Student: Which surface does this minibinder cover on its target, a LytTR family transcriptional regulator from Myxococcota?

Target: MVQGDAQIHPAIDRIAIRDGARTVLVLLSDIDWIEAADYYVQLHVGARSYLHREPLRDLEARLDPQRFVRIHRSAIVALDRVVELRPSAHGDHCVRLRDGTELRLSRARRDRLRGLLATQASGGATS

Starting binder: PNPYELTRAQFRLFVEFHRVAREHLGEREADEAAARVARRLAGRATDEEFERIIRRLIREVAAQ

In silico complex, binder last:
Amino acid sequence: MVQGDAQIHPAIDRIAIRDGARTVLVLLSDIDWIEAADYYVQLHVGARSYLHREPLRDLEARLDPQRFVRIHRSAIVALDRVVELRPSAHGDHCVRLRDGTELRLSRARRDRLRGLLATQASGGATS
Amino acid sequence: PNPYELTRAQFRLFVEFHRVAREHLGEREADEAAARVARRLAGRATDEEFERIIRRLIREVAAQ
């Protein structure tokens, strides 16, 4: 008899994509980065990707901010996929991912990403 | 083929099509058209084939 307990909604660990009668489940741990335009996101998983209709803002609210970070208005990356930050033209930066993908990092989001990476890197922490 | 998989080039074109369709049709009709495109082409077309078809559809819708 557990019905009276507050419903515990565990953090999501997958995204459900519907295709008629079929549902495809994409594990968040498999996602490298998320690309957005209008009402759609593209979930990038290795060499594959999955089209999903959900605004980026709504999806972002369901993600763990310590594991997924928004790097500009139309892209979220998984922190553990980031292998390099480097300067680009006009004082901007690029984020390079494990698979070689390079994405622009907006100036407004740079310090937060650097802080998250430094906290998670052994060279960034005083360990 | 994976009906959910668009390349990055295809994704940009698909979203452009949906935006143009919304501007020229109703929201319901645009959503239906976008769903048909995804079902027909995702995972089934090369980037070149996808672009050719999508640009034709954009022109047709914009002529409404």

Tutor: It covers several strands and adjoining loops, including target Trp33 through Gln42 and Arg48 through Leu51. Every structure and outcome here comes from computation, with no experimental confirmation.

Student: Would changing binder isoleucine 54 to alanine be preferred over the start?

Tutor: No, neither is predicted to bind better. This third-helix position makes no lasting target contact with either side chain.

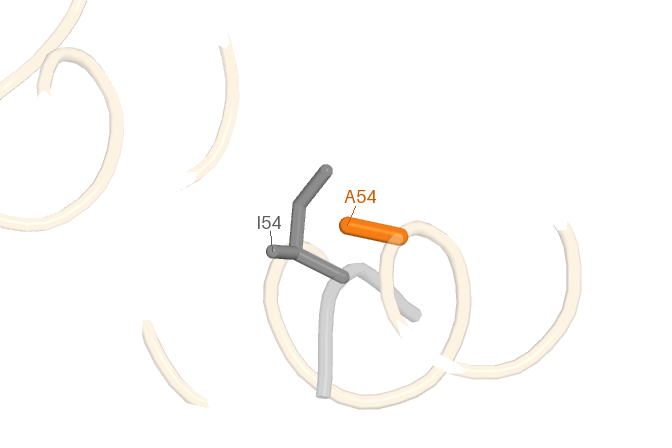
Isoleucine 54 to alanine, with no target residue near enough to draw; close-ups show old side chains gray, new ones orange and target residues blue. Here and below, any dashes link polar atoms that lie close in one sampled model; only those that persist from model to model count as bonds in the text.

Student: Do leucine 6 to glutamine and alanine 34 to valine make it stick better?

Tutor: No, predicted binding worsens, and the variant has no reliable placement. Loop residue Leu6 rests against target Leu51 while its backbone hydrogen-bonds to target Gln42 and Ser49. Polar glutamine may suit that greasy neighbor poorly, but second-helix Ala34, which grazes target Tyr40, also changes.

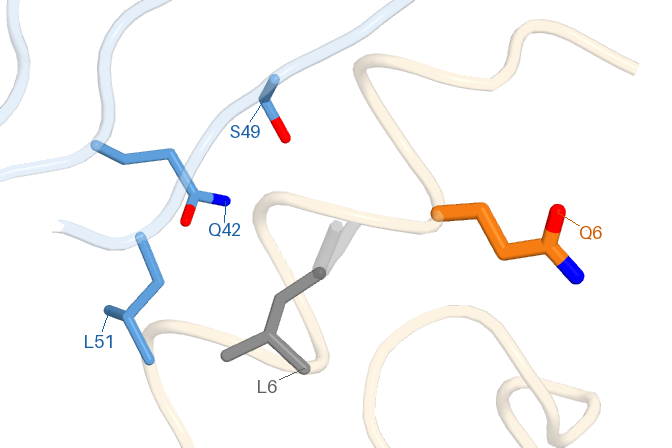
Leucine 6 to glutamine, overlaid on the earlier pose beside target Gln42, Ser49 and Leu51.

Student: What happens with arginine 22 to lysine?

Tutor: Predicted binding stays put. Both long, positive side chains reach from the first helix to lie against target Tyr39 and hydrogen-bond to it. Binder Arg8 loses contact with target His44, at no evident cost.

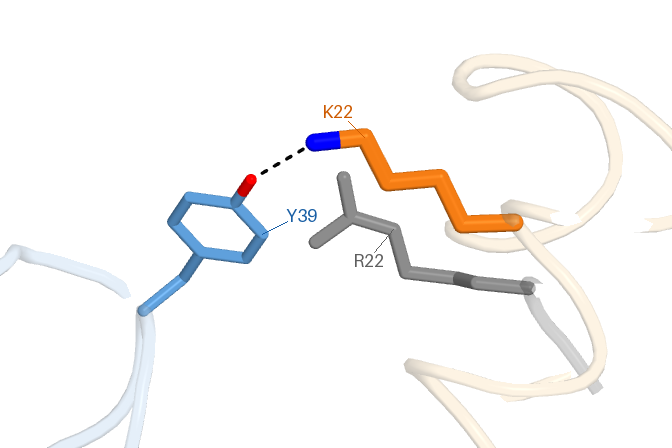
Arginine 22 to lysine, beside target Tyr39.

Student: Would tyrosine 4 to leucine with glutamate 5 to serine be preferred?

Tutor: No, the prediction is about even. In the opening loop, Leu4 trades tyrosine's contacts with target Asp19 and Val24 for packing on Leu51, keeping the backbone hydrogen bond to Leu51. Ser5 replaces packing against target Arg48 and Ser49 with a hydrogen bond to Ser49.

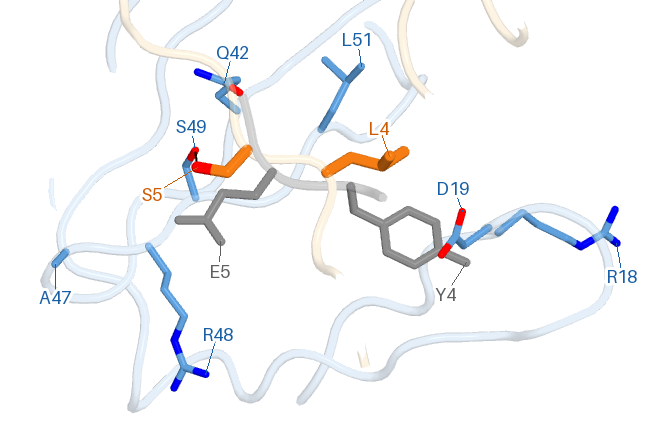
Tyrosine 4 to leucine and glutamate 5 to serine, near target Asp19, Arg48, Ser49 and Leu51.

Student: Do leucine 6 to methionine and arginine 8 to tyrosine improve binding?

Tutor: No, modelled binding weakens and the pose becomes uncertain. First-helix Arg8 lies against target Trp33 and His44 and forms a salt bridge with Glu35, which neutral tyrosine cannot do. Methionine's different shape beside target Leu51 could also contribute.

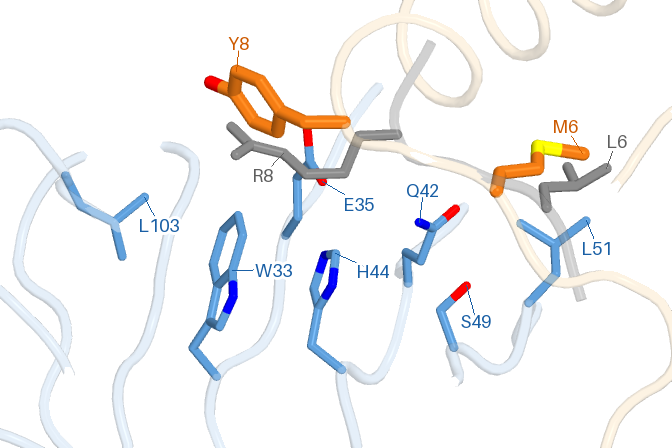
Arginine 8 to tyrosine and leucine 6 to methionine, near target Trp33, Glu35, His44 and Leu51.

Student: What does tyrosine 4 to lysine do?

Tutor: Predicted binding holds level. Lysine gives up tyrosine's contacts and hydrogen-bonds to the backbone of target Arg18, suggesting that this position has several workable arrangements.

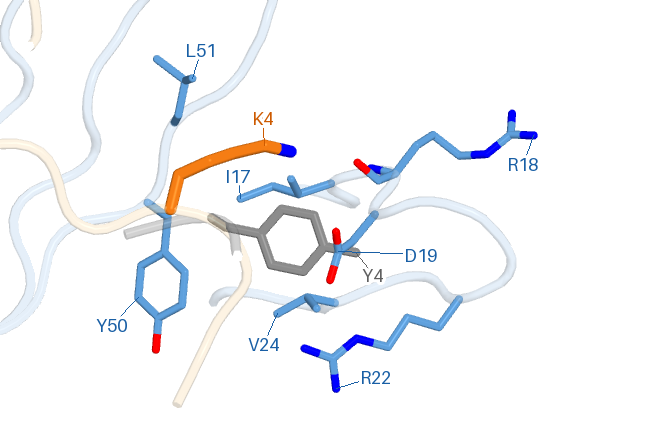
Tyrosine 4 to lysine, near target Arg18, Asp19, Val24 and Leu51.

Student: Would phenylalanine 11 to histidine with phenylalanine 14 to tyrosine be preferred?

Tutor: No, the start is predicted to bind better, and this variant finds no dependable pose. On the first helix, Phe11 nestles against target Glu35 through Ala37, Tyr40 through Gln42, and Leu51. Phe14 meets Tyr40 and Leu51. Both substitutions add polarity, plausibly costly where rings are shielded from water.

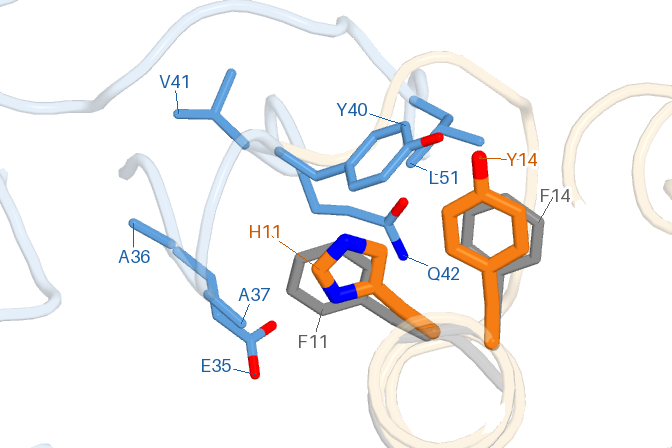
Phenylalanine 11 to histidine and phenylalanine 14 to tyrosine, overlaid on the earlier pose near target Ala37, Tyr40 and Leu51.

Student: Do arginine 8 to tyrosine and histidine 18 to methionine help?

Tutor: No, predicted binding drops, leaving the placement unclear. The bridge to target Glu35 is again impossible, and the first helix loses the His18 ring that rests on target Tyr40. Both Tyr8 variants fare worse, though neither isolates that substitution.

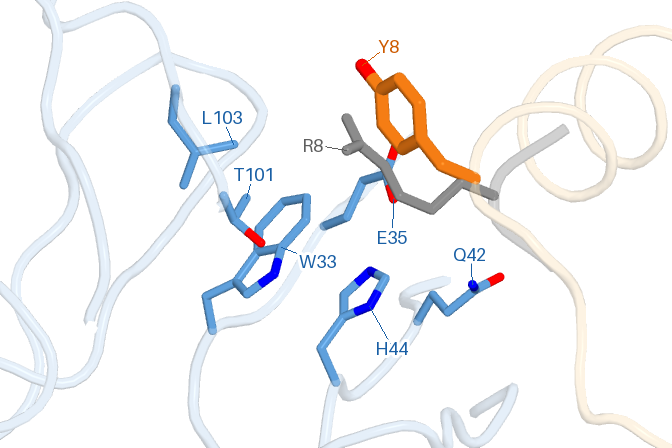
Arginine 8 to tyrosine, near target Trp33, Glu35 and His44.

Student: What happens with valine 15 to isoleucine and arginine 19 to glutamate?

Tutor: Binding likely stays put in the model. On the first helix, Ile15 preserves valine's hydrophobic contacts with target Ala37 and Tyr40. Arg19 only brushes target Asp38, whereas Glu19 puts a like charge nearby. Binder His18 gains contact with target Tyr39, so small effects may cancel.

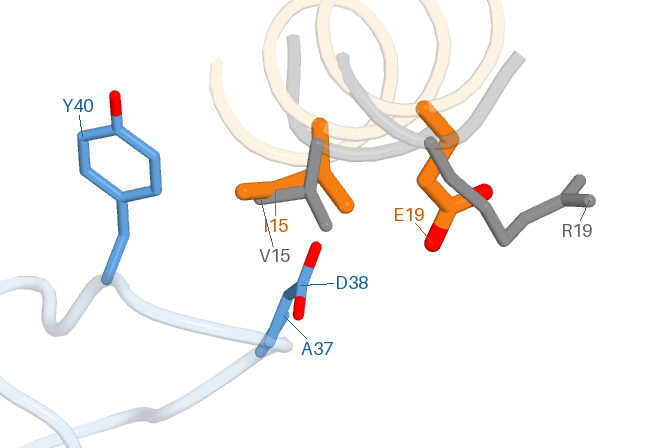
Valine 15 to isoleucine and arginine 19 to glutamate, beside target Ala37, Asp38 and Tyr40.

Student: Would phenylalanine 14 to valine with valine 15 to glutamate be preferred?

Tutor: No, the prediction favors the start and cannot settle the variant's position. Valine may be too short to span target Tyr40 and Leu51, while glutamate brings charge to the nonpolar contact with Ala37 and Tyr40.

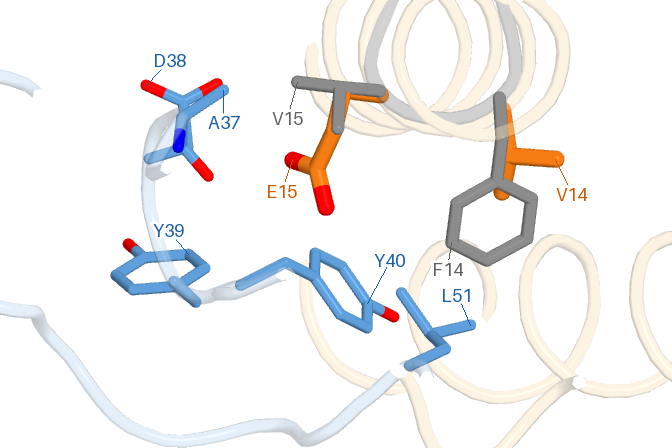
Valine 15 to glutamate and phenylalanine 14 to valine, overlaid on the earlier pose near target Ala37, Tyr40 and Leu51.

Student: Do phenylalanine 14 to isoleucine and aspartate 31 to glutamine strengthen binding?

Tutor: No, it is predicted to weaken, with no trustworthy pose. Isoleucine stays hydrophobic but lacks the ring facing target Tyr40, and glutamine removes the second helix's salt bridge to target Arg53. Either loss could be responsible.

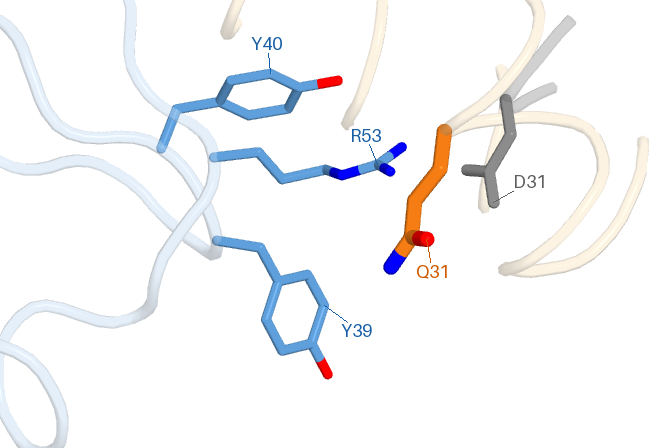
Aspartate 31 to glutamine, near target Tyr39, Tyr40 and Arg53.

Student: What follows from phenylalanine 11 to tyrosine and arginine 22 to leucine?

Tutor: Computed binding goes down, and the docking is uncertain. Tyrosine's hydroxyl may not fit Phe11's close surroundings, and leucine cannot make the hydrogen bond to target Tyr39 that arginine and lysine both supply.

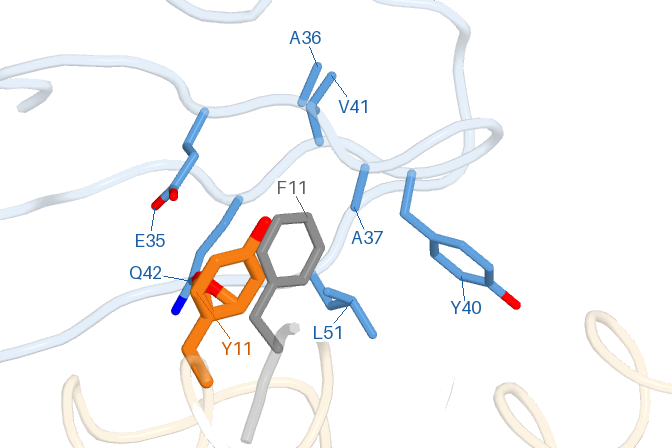
Phenylalanine 11 to tyrosine, near target Glu35, Ala37, Tyr40 and Leu51.

Student: Would histidine 18 to tyrosine be preferred?

Tutor: Yes, it is predicted to bind better and becomes the best design so far. Histidine touches target Tyr40, while the longer tyrosine also reaches Tyr39 and hydrogen-bonds to Arg53, which probably explains the gain. Binder Pro3 and Asp31 also gain packing against target Tyr50 and Arg53, respectively.

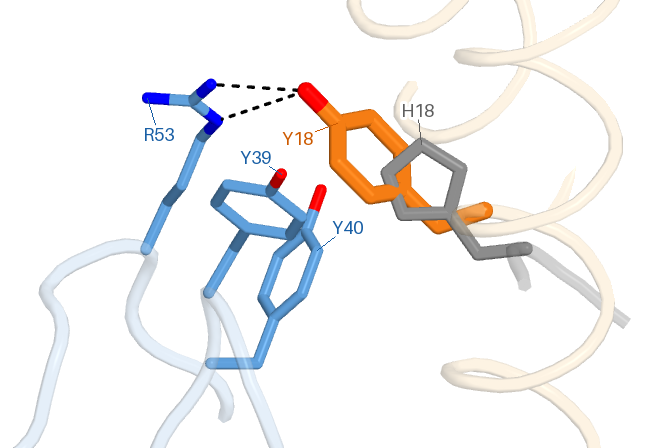
Histidine 18 to tyrosine, beside target Tyr39, Tyr40 and Arg53.

Student: On that design, do tyrosine 4 to leucine and glutamate 29 to arginine help?

Tutor: Yes, predicted binding improves, and both carry forward. Leu4 keeps its packing and backbone bond with target Leu51 but loses tyrosine's contact with Asp19. Second-helix position 29 has no persistent target contact before or after. The contacts do not explain the gain, and Leu4's earlier pairing with Ser5 made little difference.

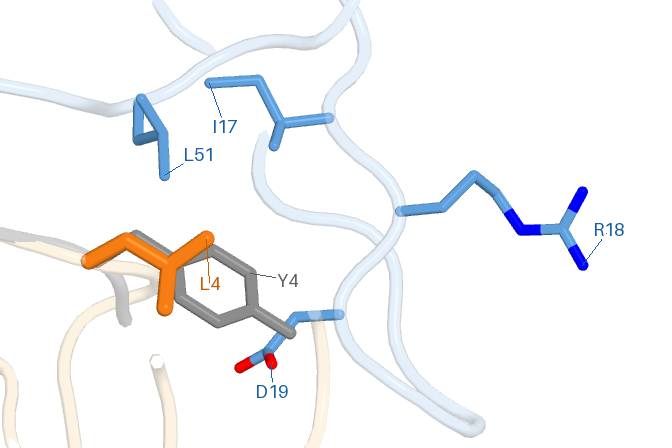
Tyrosine 4 to leucine, near target Ile17, Asp19 and Leu51.

Student: What happens with tyrosine 18 to histidine and glutamate 27 to methionine?

Tutor: Predicted binding rises greatly, making this the best design so far. His18 still touches target Tyr39 and Tyr40, without the hydrogen bond to Arg53. On the second helix, Met27 exchanges glutamate's salt bridge with Arg53 for packing on Tyr39. Binder Arg22 replaces Arg19 as the partner of target Asp38 and escapes the like charge of Arg53. Better packing and charge placement may outweigh the lost bonds, but neither substitution can take sole credit.

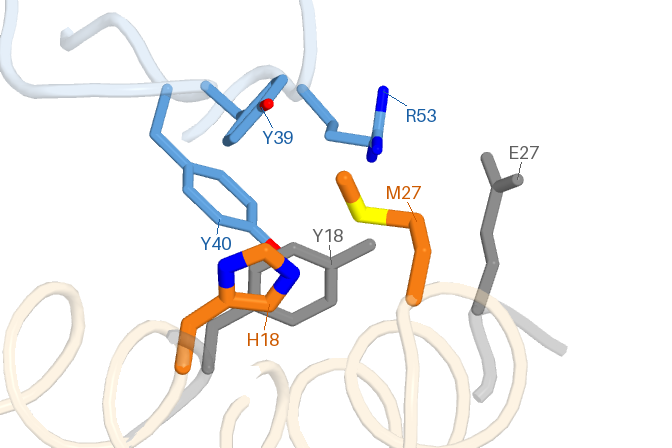
Tyrosine 18 to histidine and glutamate 27 to methionine, beside target Tyr39, Tyr40 and Arg53.

Student: Would threonine 7 to serine be preferred over that?

Tutor: No, the two are predicted to bind similarly, so Thr7 stays. Either loop residue only skims target Gln42. Binder Arg39 gains contacts with target Gly20 and the Asp19 backbone, without evident benefit.

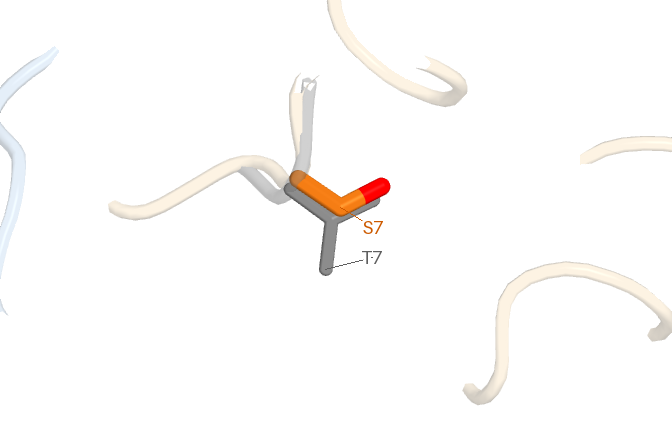
Threonine 7 to serine, with no target residue near enough to draw.

Student: Do proline 3 to glutamate and phenylalanine 11 to glutamate improve binding?

Tutor: No, predicted binding is far worse, and no convincing pose emerges. Loop residue Pro3 has no stable target contact here. Replacing the enclosed Phe11 ring with a negative charge near target Glu35 is the likelier cause, though both change together.

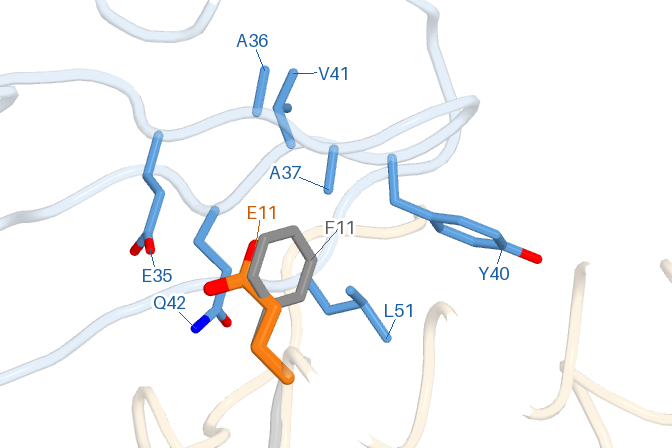
Phenylalanine 11 to glutamate, overlaid on the earlier pose near target Glu35, Tyr40 and Leu51.

Student: Which design is best overall?

Tutor: The one carrying Leu4, Met27 and Arg29, with His18 restored. It is predicted to bind far better than the start, with a confidently modelled interface.

Final binder: PNPLELTRAQFRLFVEFHRVAREHLGMRRADEAAARVARRLAGRATDEEFERIIRRLIREVAAQ

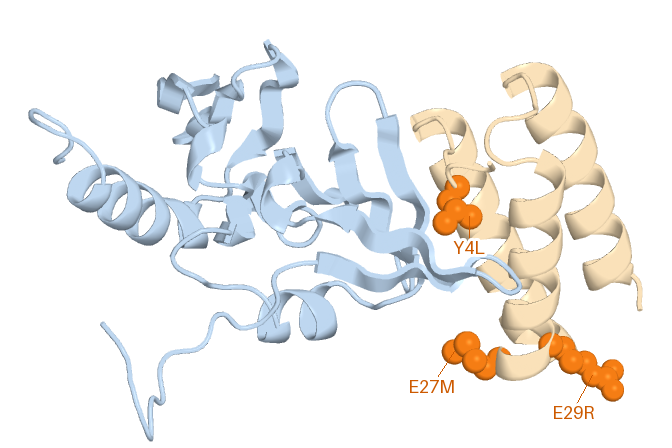
The final complex, with the target pale blue, the binder pale orange and side chains differing from the start as orange spheres.

Student: What does this target want from a binder?

Tutor: The predictions favor a hydrophobic center, with binder Phe11, Phe14 and valine or isoleucine at 15 covering target Ala37, Tyr40 and Leu51. Binder Leu4 and Leu6 add packing and backbone hydrogen bonds along the strands. Around target Tyr39, they favor binder His18 together with Met27, and a long, positive hydrogen-bond donor at 22. At the rim, binder Glu5, Arg8, Arg22 and Asp31 pair with target Arg48, Glu35, Asp38 and Arg53, respectively.

The predictions argue against adding polarity or charge at binder positions 6, 11, 14 and 15, shrinking Phe14, or removing the charge at 8 or 31. Those cautions come from paired substitutions, so each individual cost remains uncertain.